# Designing a minibinder against a Selenomonadaceae DUF1659 protein

The target, a DUF1659 domain-containing protein from Selenomonadaceae: MARKDATSKVTLKVITGVGADGKTVYKNRTISGIAATLTDADALAVGRGFGALQKHGLSLVTRTDTAVLED

The starting binder, 92 residues long: SNPDEITLYRTSPVRAVRDRRDPSRVGYLVYFRAPNDDGELESGAVLISEEGRPRFWAPADLPSLSDFEVLAQADPESVFKLIGLKPKEENQ

The predicted pose of the binder on its target:
């Protein structure tokens, strides 16, 4: 089994405030072109790196990978 | 384009450097700007190792170029390919 056209992206979930109901308000920010070969630790470092430039606190970082599968 | 996407705008040449305070740390240093949550551009820097490992600085902690020994200039496309990012050039 081989992978073709592998892509990776990182999504930052940032805390933008507290709503009128007391629930935390979030916003997603996306980095859509990281190398699919990066380790999870390095992908997290990318997300945290850009998170430090945001005005709001970083709640979590998500990595999404997509590829075409071939025999 | 996508308003939730973070776009990196490169503001410097990409330079192969050695950190003067930790000479075992070598990599490709580049300064950039990227939008914050309000859409304002914030200044940043990243050091990318040959393995693609990044180390970022926030605006309050930006290193001076003099903190590094500059070894060479490097091709931006080749360096950003290590990490998969596709920066734009500011003012282009």
């Amino acid at each position: 089994m081989a992978r073709k056209d592998a892509t990776s992206k990182v999504t930052l979930k940032v805390i933008t405030g507290v709503g009128a109901d007391g629930k935390t308000v979030y916003k997603n920010r996306t980095i859509s072109g990281i190398a699919a070969t990066l380790t999870d630790a390095d992908a997290l470092a990318v997300g945290r790196g850009f998170g430090a430039l945001q005005k709001h606190g970083l709640s979590l970082v998500t990595r999404t990978d997509t590829a075409v599968l071939e025999d | 384009s996508n308003p939730d996407e973070i776009t990196l705008y490169r503001t410097s040449p990409v330079r192969a450097v050695r950190d003067r305070r930790d000479p075992s740390r070598v990599g490709y240093l580049v300064y950039f700007r990227a939008p914050n949550d309000d859409g304002e551009l914030e200044s940043g820097a990243v050091l990318i190792s040959e393995e693609g490992r990044p180390r970022f600085w926030a605006p309050a902690d930006l290193p001076s170029l003099s903190d590094f020994e500059v070894l060479a200039q490097a091709d931006p496309e080749s360096v950003f390919k290590l990490i998969g990012l596709k920066p734009k050039e500011e003012n282009q």

The site comprised a target strand around Thr30, a largely hydrophobic helical face carrying Val46, Phe50 and Leu53, and the polar loop from Gln54 to His56. The binder laid Asp4 and Ile6 along the strand, covered the helix with residues including Phe32, Ala34 and Phe56, and met the loop with Asp37 and Asp38. All structures and binding effects here are computed estimates that would need testing at the bench.

## Round 1: P54H, F56L and P59M

After P54H, F56L and P59M, predicted affinity was far lower than for the starting design. Binder Pro54, Phe56 and Pro59 had lined the target helix from Asp42 to Leu53, with the Phe56 ring lying over Val46, Gly49 and Phe50. The variant could not be placed reliably. Shrinking that ring while removing two rigid prolines may have spoiled the fit, but the effects could not be separated.

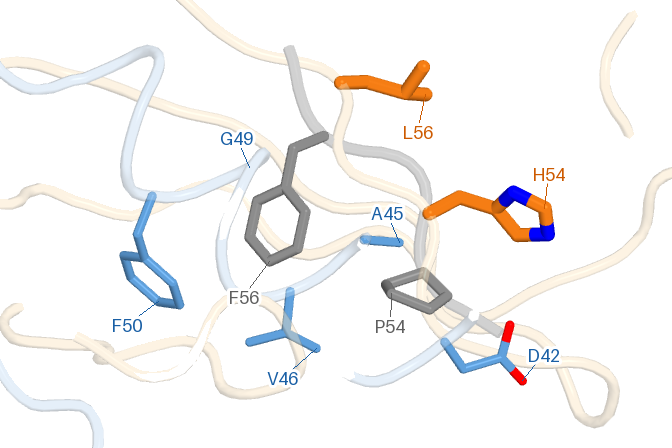
F56L and P54H overlaid on the earlier pose near target Asp42, Val46 and Phe50, with old side chains gray, new ones orange and target residues blue. Each close-up shows one of several predicted models, with close polar atoms joined by dashes; the text goes by what most predictions agree on, which may be fewer bonds.

## Round 2: F32Y, S43V and L85Y

For F32Y, S43V and L85Y, the model expected binding to fall, and it found no convincing arrangement. Binder Phe32 had rested against target Leu53 and binder Leu85 against target Phe50, while Ser43 was peripheral. Both tyrosines brought a hydroxyl toward a greasy surface, where burial without a hydrogen-bond partner could be costly.

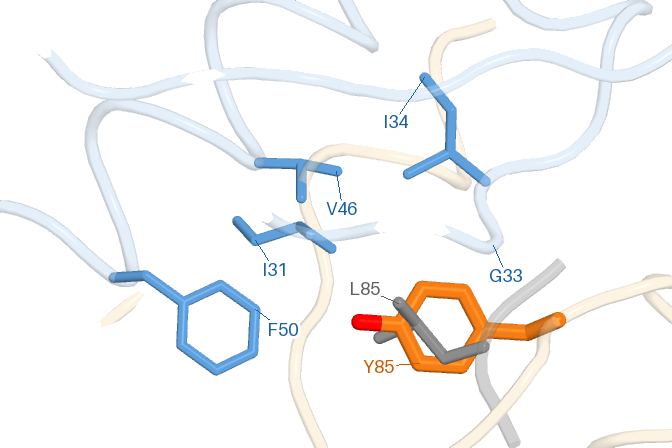
L85Y overlaid on the earlier pose, near target Ile31, Ile34, Val46 and Phe50.

## Round 3: F32Q and F56I

The F32Q, F56I variant underperformed the starting design in predicted binding. Its position on the target was uncertain. Both binder phenylalanines had projected from strands onto the target helix, and polar glutamine and branched isoleucine were probably poor substitutes for their broad, flat faces.

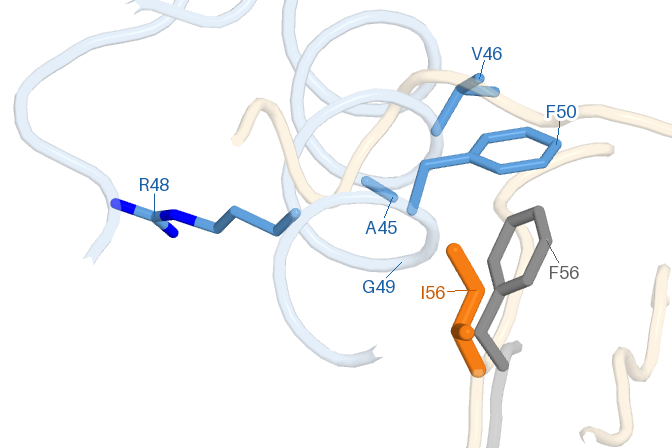
F56I overlaid on the earlier pose, beside target Ala45, Val46, Gly49 and Phe50.

## Round 4: N36F and I83V

With N36F and I83V, computed affinity was lower, and no dependable complex emerged. Binder Asn36 had only grazed the target around Gln54 and Lys55, a polar setting for a phenyl ring. Ile83, in the binder's helix, had touched target Val46 and shared a backbone hydrogen bond with target Ala35. Valine could keep that bond in principle but would offer less hydrophobic surface.

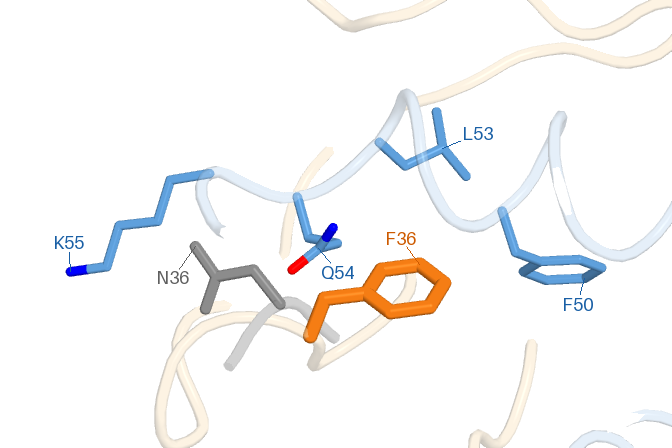
N36F beside target Phe50, Leu53, Gln54 and Lys55.

## Round 5: D37E, E42Q and S43R

For D37E, E42Q and S43R, the model expected binding to rise sharply. Binder Asp37 had already hydrogen-bonded to target Gln54 and His56. Glu37 kept those links, lay along the loop from Gln54 to His56, and added hydrogen bonds to the Lys55 backbone and, through its own backbone, to target Lys27. Its extra methylene plausibly let the carboxylate reach further into the loop.

Binder Gln42 touched target Leu53 as Glu42 had, and Arg43 stayed marginal. Elsewhere, binder Glu5 gained contacts along target Thr30 to Ser32. Glu37 offered the clearest explanation, though it was not tested alone. All three mutations were carried into the current lead.

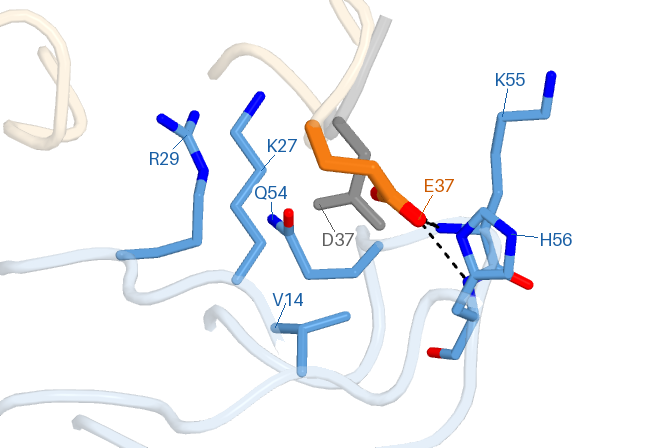
D37E among target Lys27, Arg29, Gln54, Lys55 and His56.

## Round 6: E5Q, A34E and L82H

The E5Q, A34E, L82H variant fell far short of the current lead in predicted binding and had no well-defined binding mode. Binder Glu5 had hydrogen-bonded to target Thr30 and Ser32, which glutamine might still do, and Leu82 had only brushed the target. I suspected A34E most, since it replaced a methyl group against target Phe50 with a larger, charged side chain.

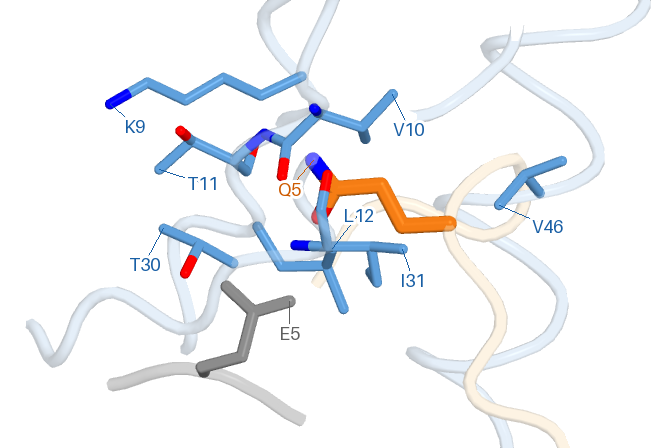
E5Q overlaid on the earlier pose, with target residues including Leu12, Thr30 and Ile31.

## Round 7: N36Q, D38Y and P59V

After N36Q, D38Y and P59V, predicted affinity was much lower. In the current lead, binder Asn36 lay against target Lys55, Asp38 formed a salt bridge with that lysine, and Pro59 touched target Leu53. Tyrosine could not preserve the charge pair, and valine would loosen the loop at 59. Either might have contributed, but the modelled complex was too uncertain to say.

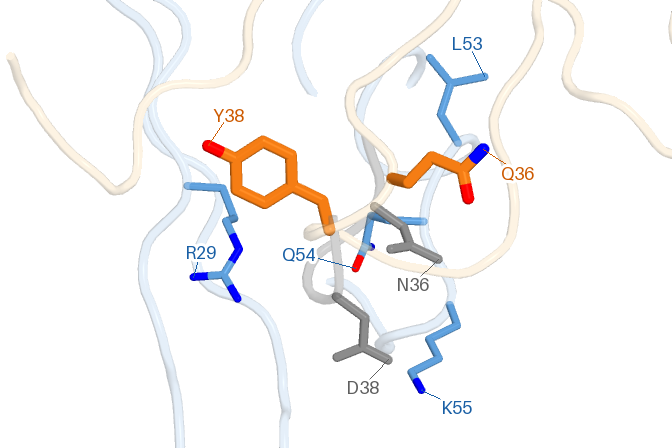
D38Y and N36Q near target Arg29, Leu53, Gln54 and Lys55.

## Round 8: A34F and G84V

For A34F and G84V, the model expected binding to drop steeply, and it could not dock the variant with confidence. Binder Ala34 had sat against target Phe50, and Gly84 had skirted target Ser32 to Ala35. Both mutations added bulk close to the target, and a ring at 34 may simply have had no room.

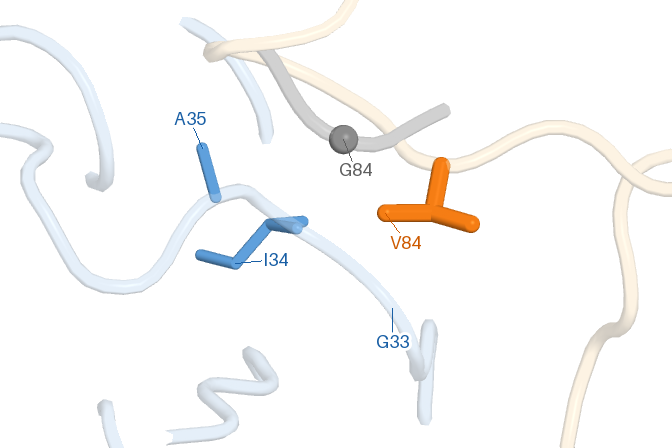
G84V next to target Gly33, Ile34 and Ala35.

## Round 9: I6Y and D38N

The I6Y, D38N variant trailed the current lead badly in computed binding, with no trustworthy placement. Binder Ile6 had linked two parts of the site, pairing its backbone with target Thr30 while its side chain nestled among Arg29, Ile31 and Phe50. Tyrosine may have been too large there. Asn38 kept the shape of aspartate but lacked the charge that had paired with target Lys55.

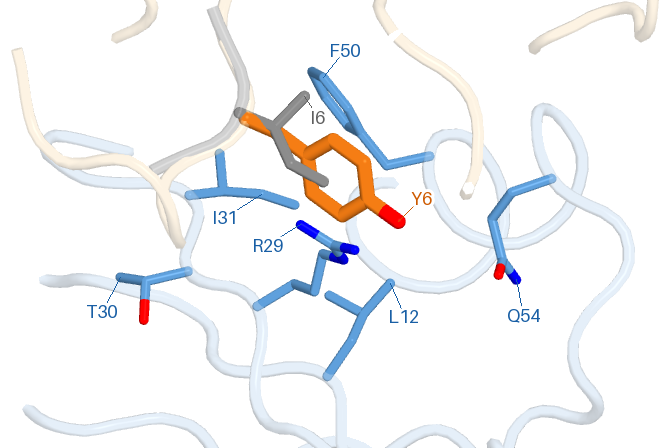
I6Y among target Leu12, Arg29, Thr30, Ile31 and Phe50.

## Round 10: E37D and I83S

After E37D and I83S, predicted affinity was far lower and the binding geometry was unresolved. The first mutation shortened the binder side chain that had run along target Gln54 to His56. The second removed a hydrophobic group that, in the current lead, touched target Leu38. Since the starting design had docked with Asp37, the reversion alone seemed an incomplete explanation.

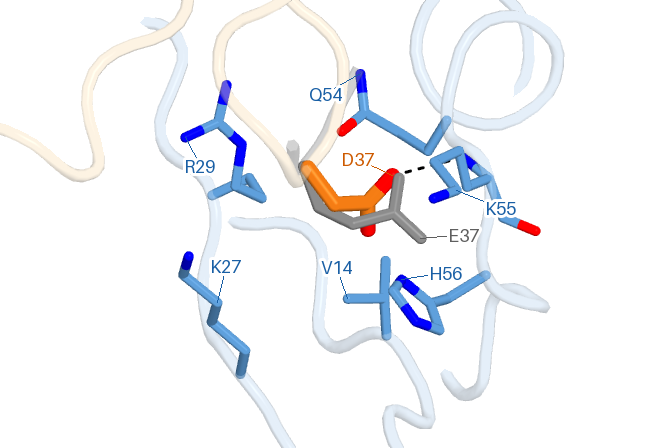
E37D near target Lys27, Gln54, Lys55 and His56.

## Round 11: I6Q, L8Y and G84S

For I6Q, L8Y and G84S, the model expected a large fall in binding and gave no credible complex. Binder Ile6 and Leu8 had both contacted target Phe50, while Gly84 lay at the rim. A polar amide at 6 and a bulky phenol at 8 may have disrupted that hydrophobic cluster.

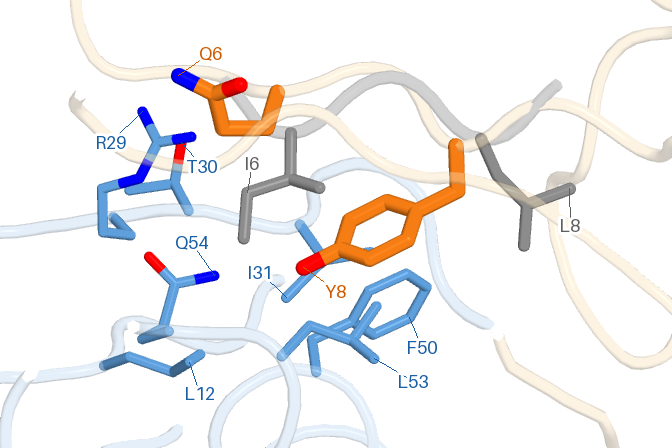
I6Q and L8Y overlaid on the earlier pose, near target Arg29, Ile31, Phe50 and Leu53.

## Round 12: E37P and F56M

Predicted binding of the E37P, F56M variant was far behind that of the current lead, and its orientation remained unsettled. Proline lacked both the carboxylate and the backbone NH available to binder Glu37 at the target loop. Methionine was hydrophobic, but probably too flexible and narrow to replace the Phe56 ring over target Ala45, Val46, Gly49 and Phe50.

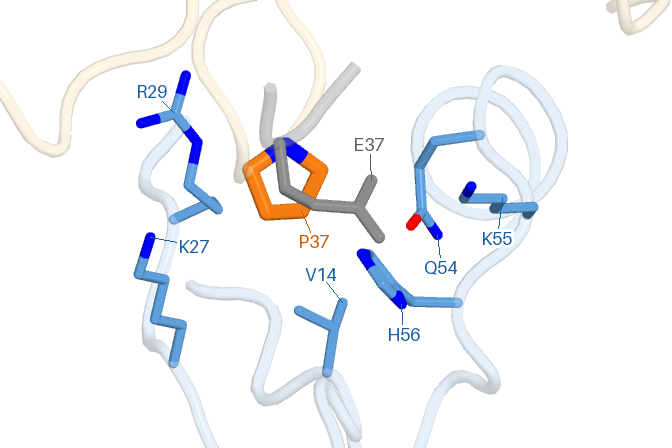
E37P beside target Lys27, Gln54, Lys55 and His56.

## Round 13: L8P and R10I

After L8P and R10I, predicted affinity was higher. Binder Pro8 kept the contact Leu8 had made with target Phe50, and neither arginine nor isoleucine at 10 engaged the target consistently. Binder Phe32 now also reached target Phe50, Pro59 reached target Ala52, and Leu82 formed a backbone hydrogen bond with target Ala35, although Glu5 gave up some strand contacts. Proline may have stiffened its loop and helped the binder settle, but the gain could not be assigned to either mutation. Both joined the current lead.

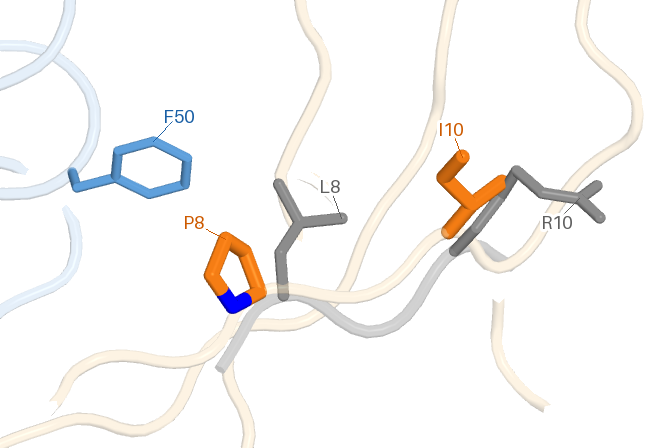
L8P and R10I, shown with target Phe50.

## Round 14: P3S and R43K

For P3S and R43K, the model expected binding to rise. Binder Pro3 had lightly touched target Arg29, and Ser3 was similarly loose beside target Asn28 and Thr30. Binder Lys43, like Arg43, only skimmed target Leu53. The contacts did not explain the improvement, though serine generally suits a strand better than proline. Both mutations were kept.

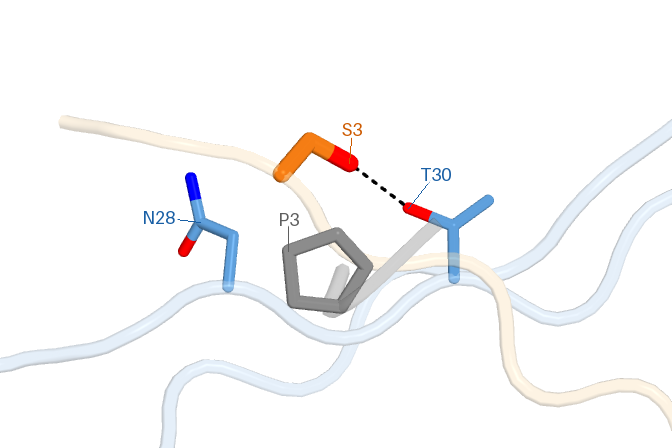
P3S near target Asn28 and Thr30, with the old binder overlaid on the new pose.

## Round 15: I10L, E37D and L82S

The I10L, E37D, L82S variant underperformed the current lead by a wide margin in predicted binding. Binder Asp37 still touched target Gln54 and His56 and bonded to the Lys55 backbone, but it lost the hydrogen bonds Glu37 had made to Gln54 and His56. Binder Ser82 kept the backbone bond to target Ala35 without leucine's packing against it. Position 10 stayed clear of the target, and binder Glu5 lost its bond to the target Ser32 backbone. The thinner network at 37 again suggested that length mattered, though L82S could have shared the blame.

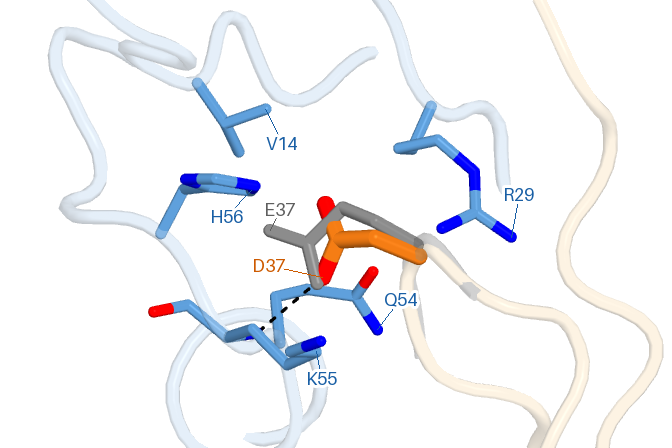
E37D facing target Arg29, Gln54, Lys55 and His56.

## Round 16: P59M and G84V

With P59M and G84V, computed affinity was lower. Binder Val84 gained packing and a backbone hydrogen bond with target Gly33, and binder Pro54 and Ala58 picked up contacts on the target helix. However, Met59 kept target Leu53 while losing Ala52. Binder Leu85 also came away from target Phe50, Leu82 stopped nestling against target Ala35, and Glu5 lost its bond to the target Ser32 backbone. The new contacts apparently did not repay those losses.

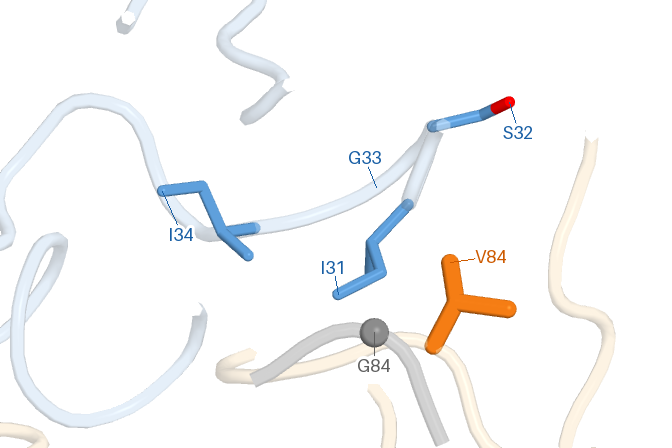
G84V alongside target Ile31, Ser32, Gly33 and Ile34.

## The final design

The best design came from round 14 and carried P3S, L8P, R10I, D37E, E42Q and S43K. Its predicted binding was far better than the starting design's, and its interface was modelled with confidence.

Its sequence was: SNSDEITPYITSPVRAVRDRRDPSRVGYLVYFRAPNEDGELQKGAVLISEEGRPRFWAPADLPSLSDFEVLAQADPESVFKLIGLKPKEENQ

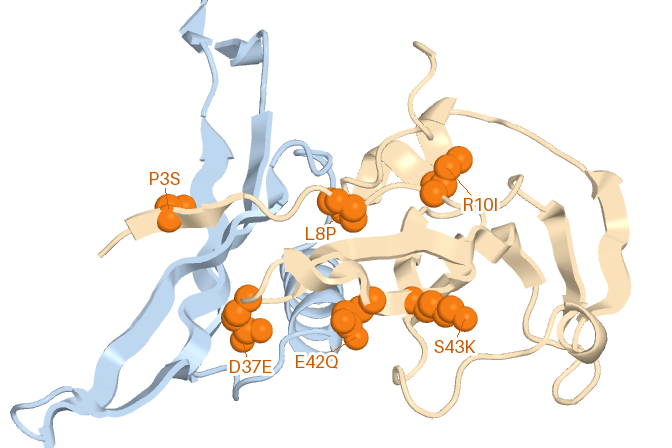
The final complex, with the target pale blue, the binder pale orange and side chains that differ from the start as orange spheres.

## What this target wants from a binder

The predictions favored close hydrophobic cover for the target helix around Val46, Phe50 and Leu53. On the binder, that meant phenylalanines at 32 and 56, a small alanine at 34, aliphatic residues at 6, 83 and 85, and prolines at 8 and 59.

Around that patch, they favored backbone pairing of binder Asp4 and Ile6 with the target strand, Glu5 bonding to target Ser32, and Leu82 against target Ala35. The target's Gln54 to His56 loop was best served by a long acidic side chain at 37 and an aspartate at 38 opposite Lys55. Salt bridges from binder Asp4 to target Lys27 and from binder Arg53 to target Asp42 completed the rim.

Since mutations always came in groups, these preferences remain inferences. The predictions argued against putting charge or bulky polar groups against Phe50, replacing either phenylalanine, shortening Glu37, neutralizing Asp38 or enlarging Gly84.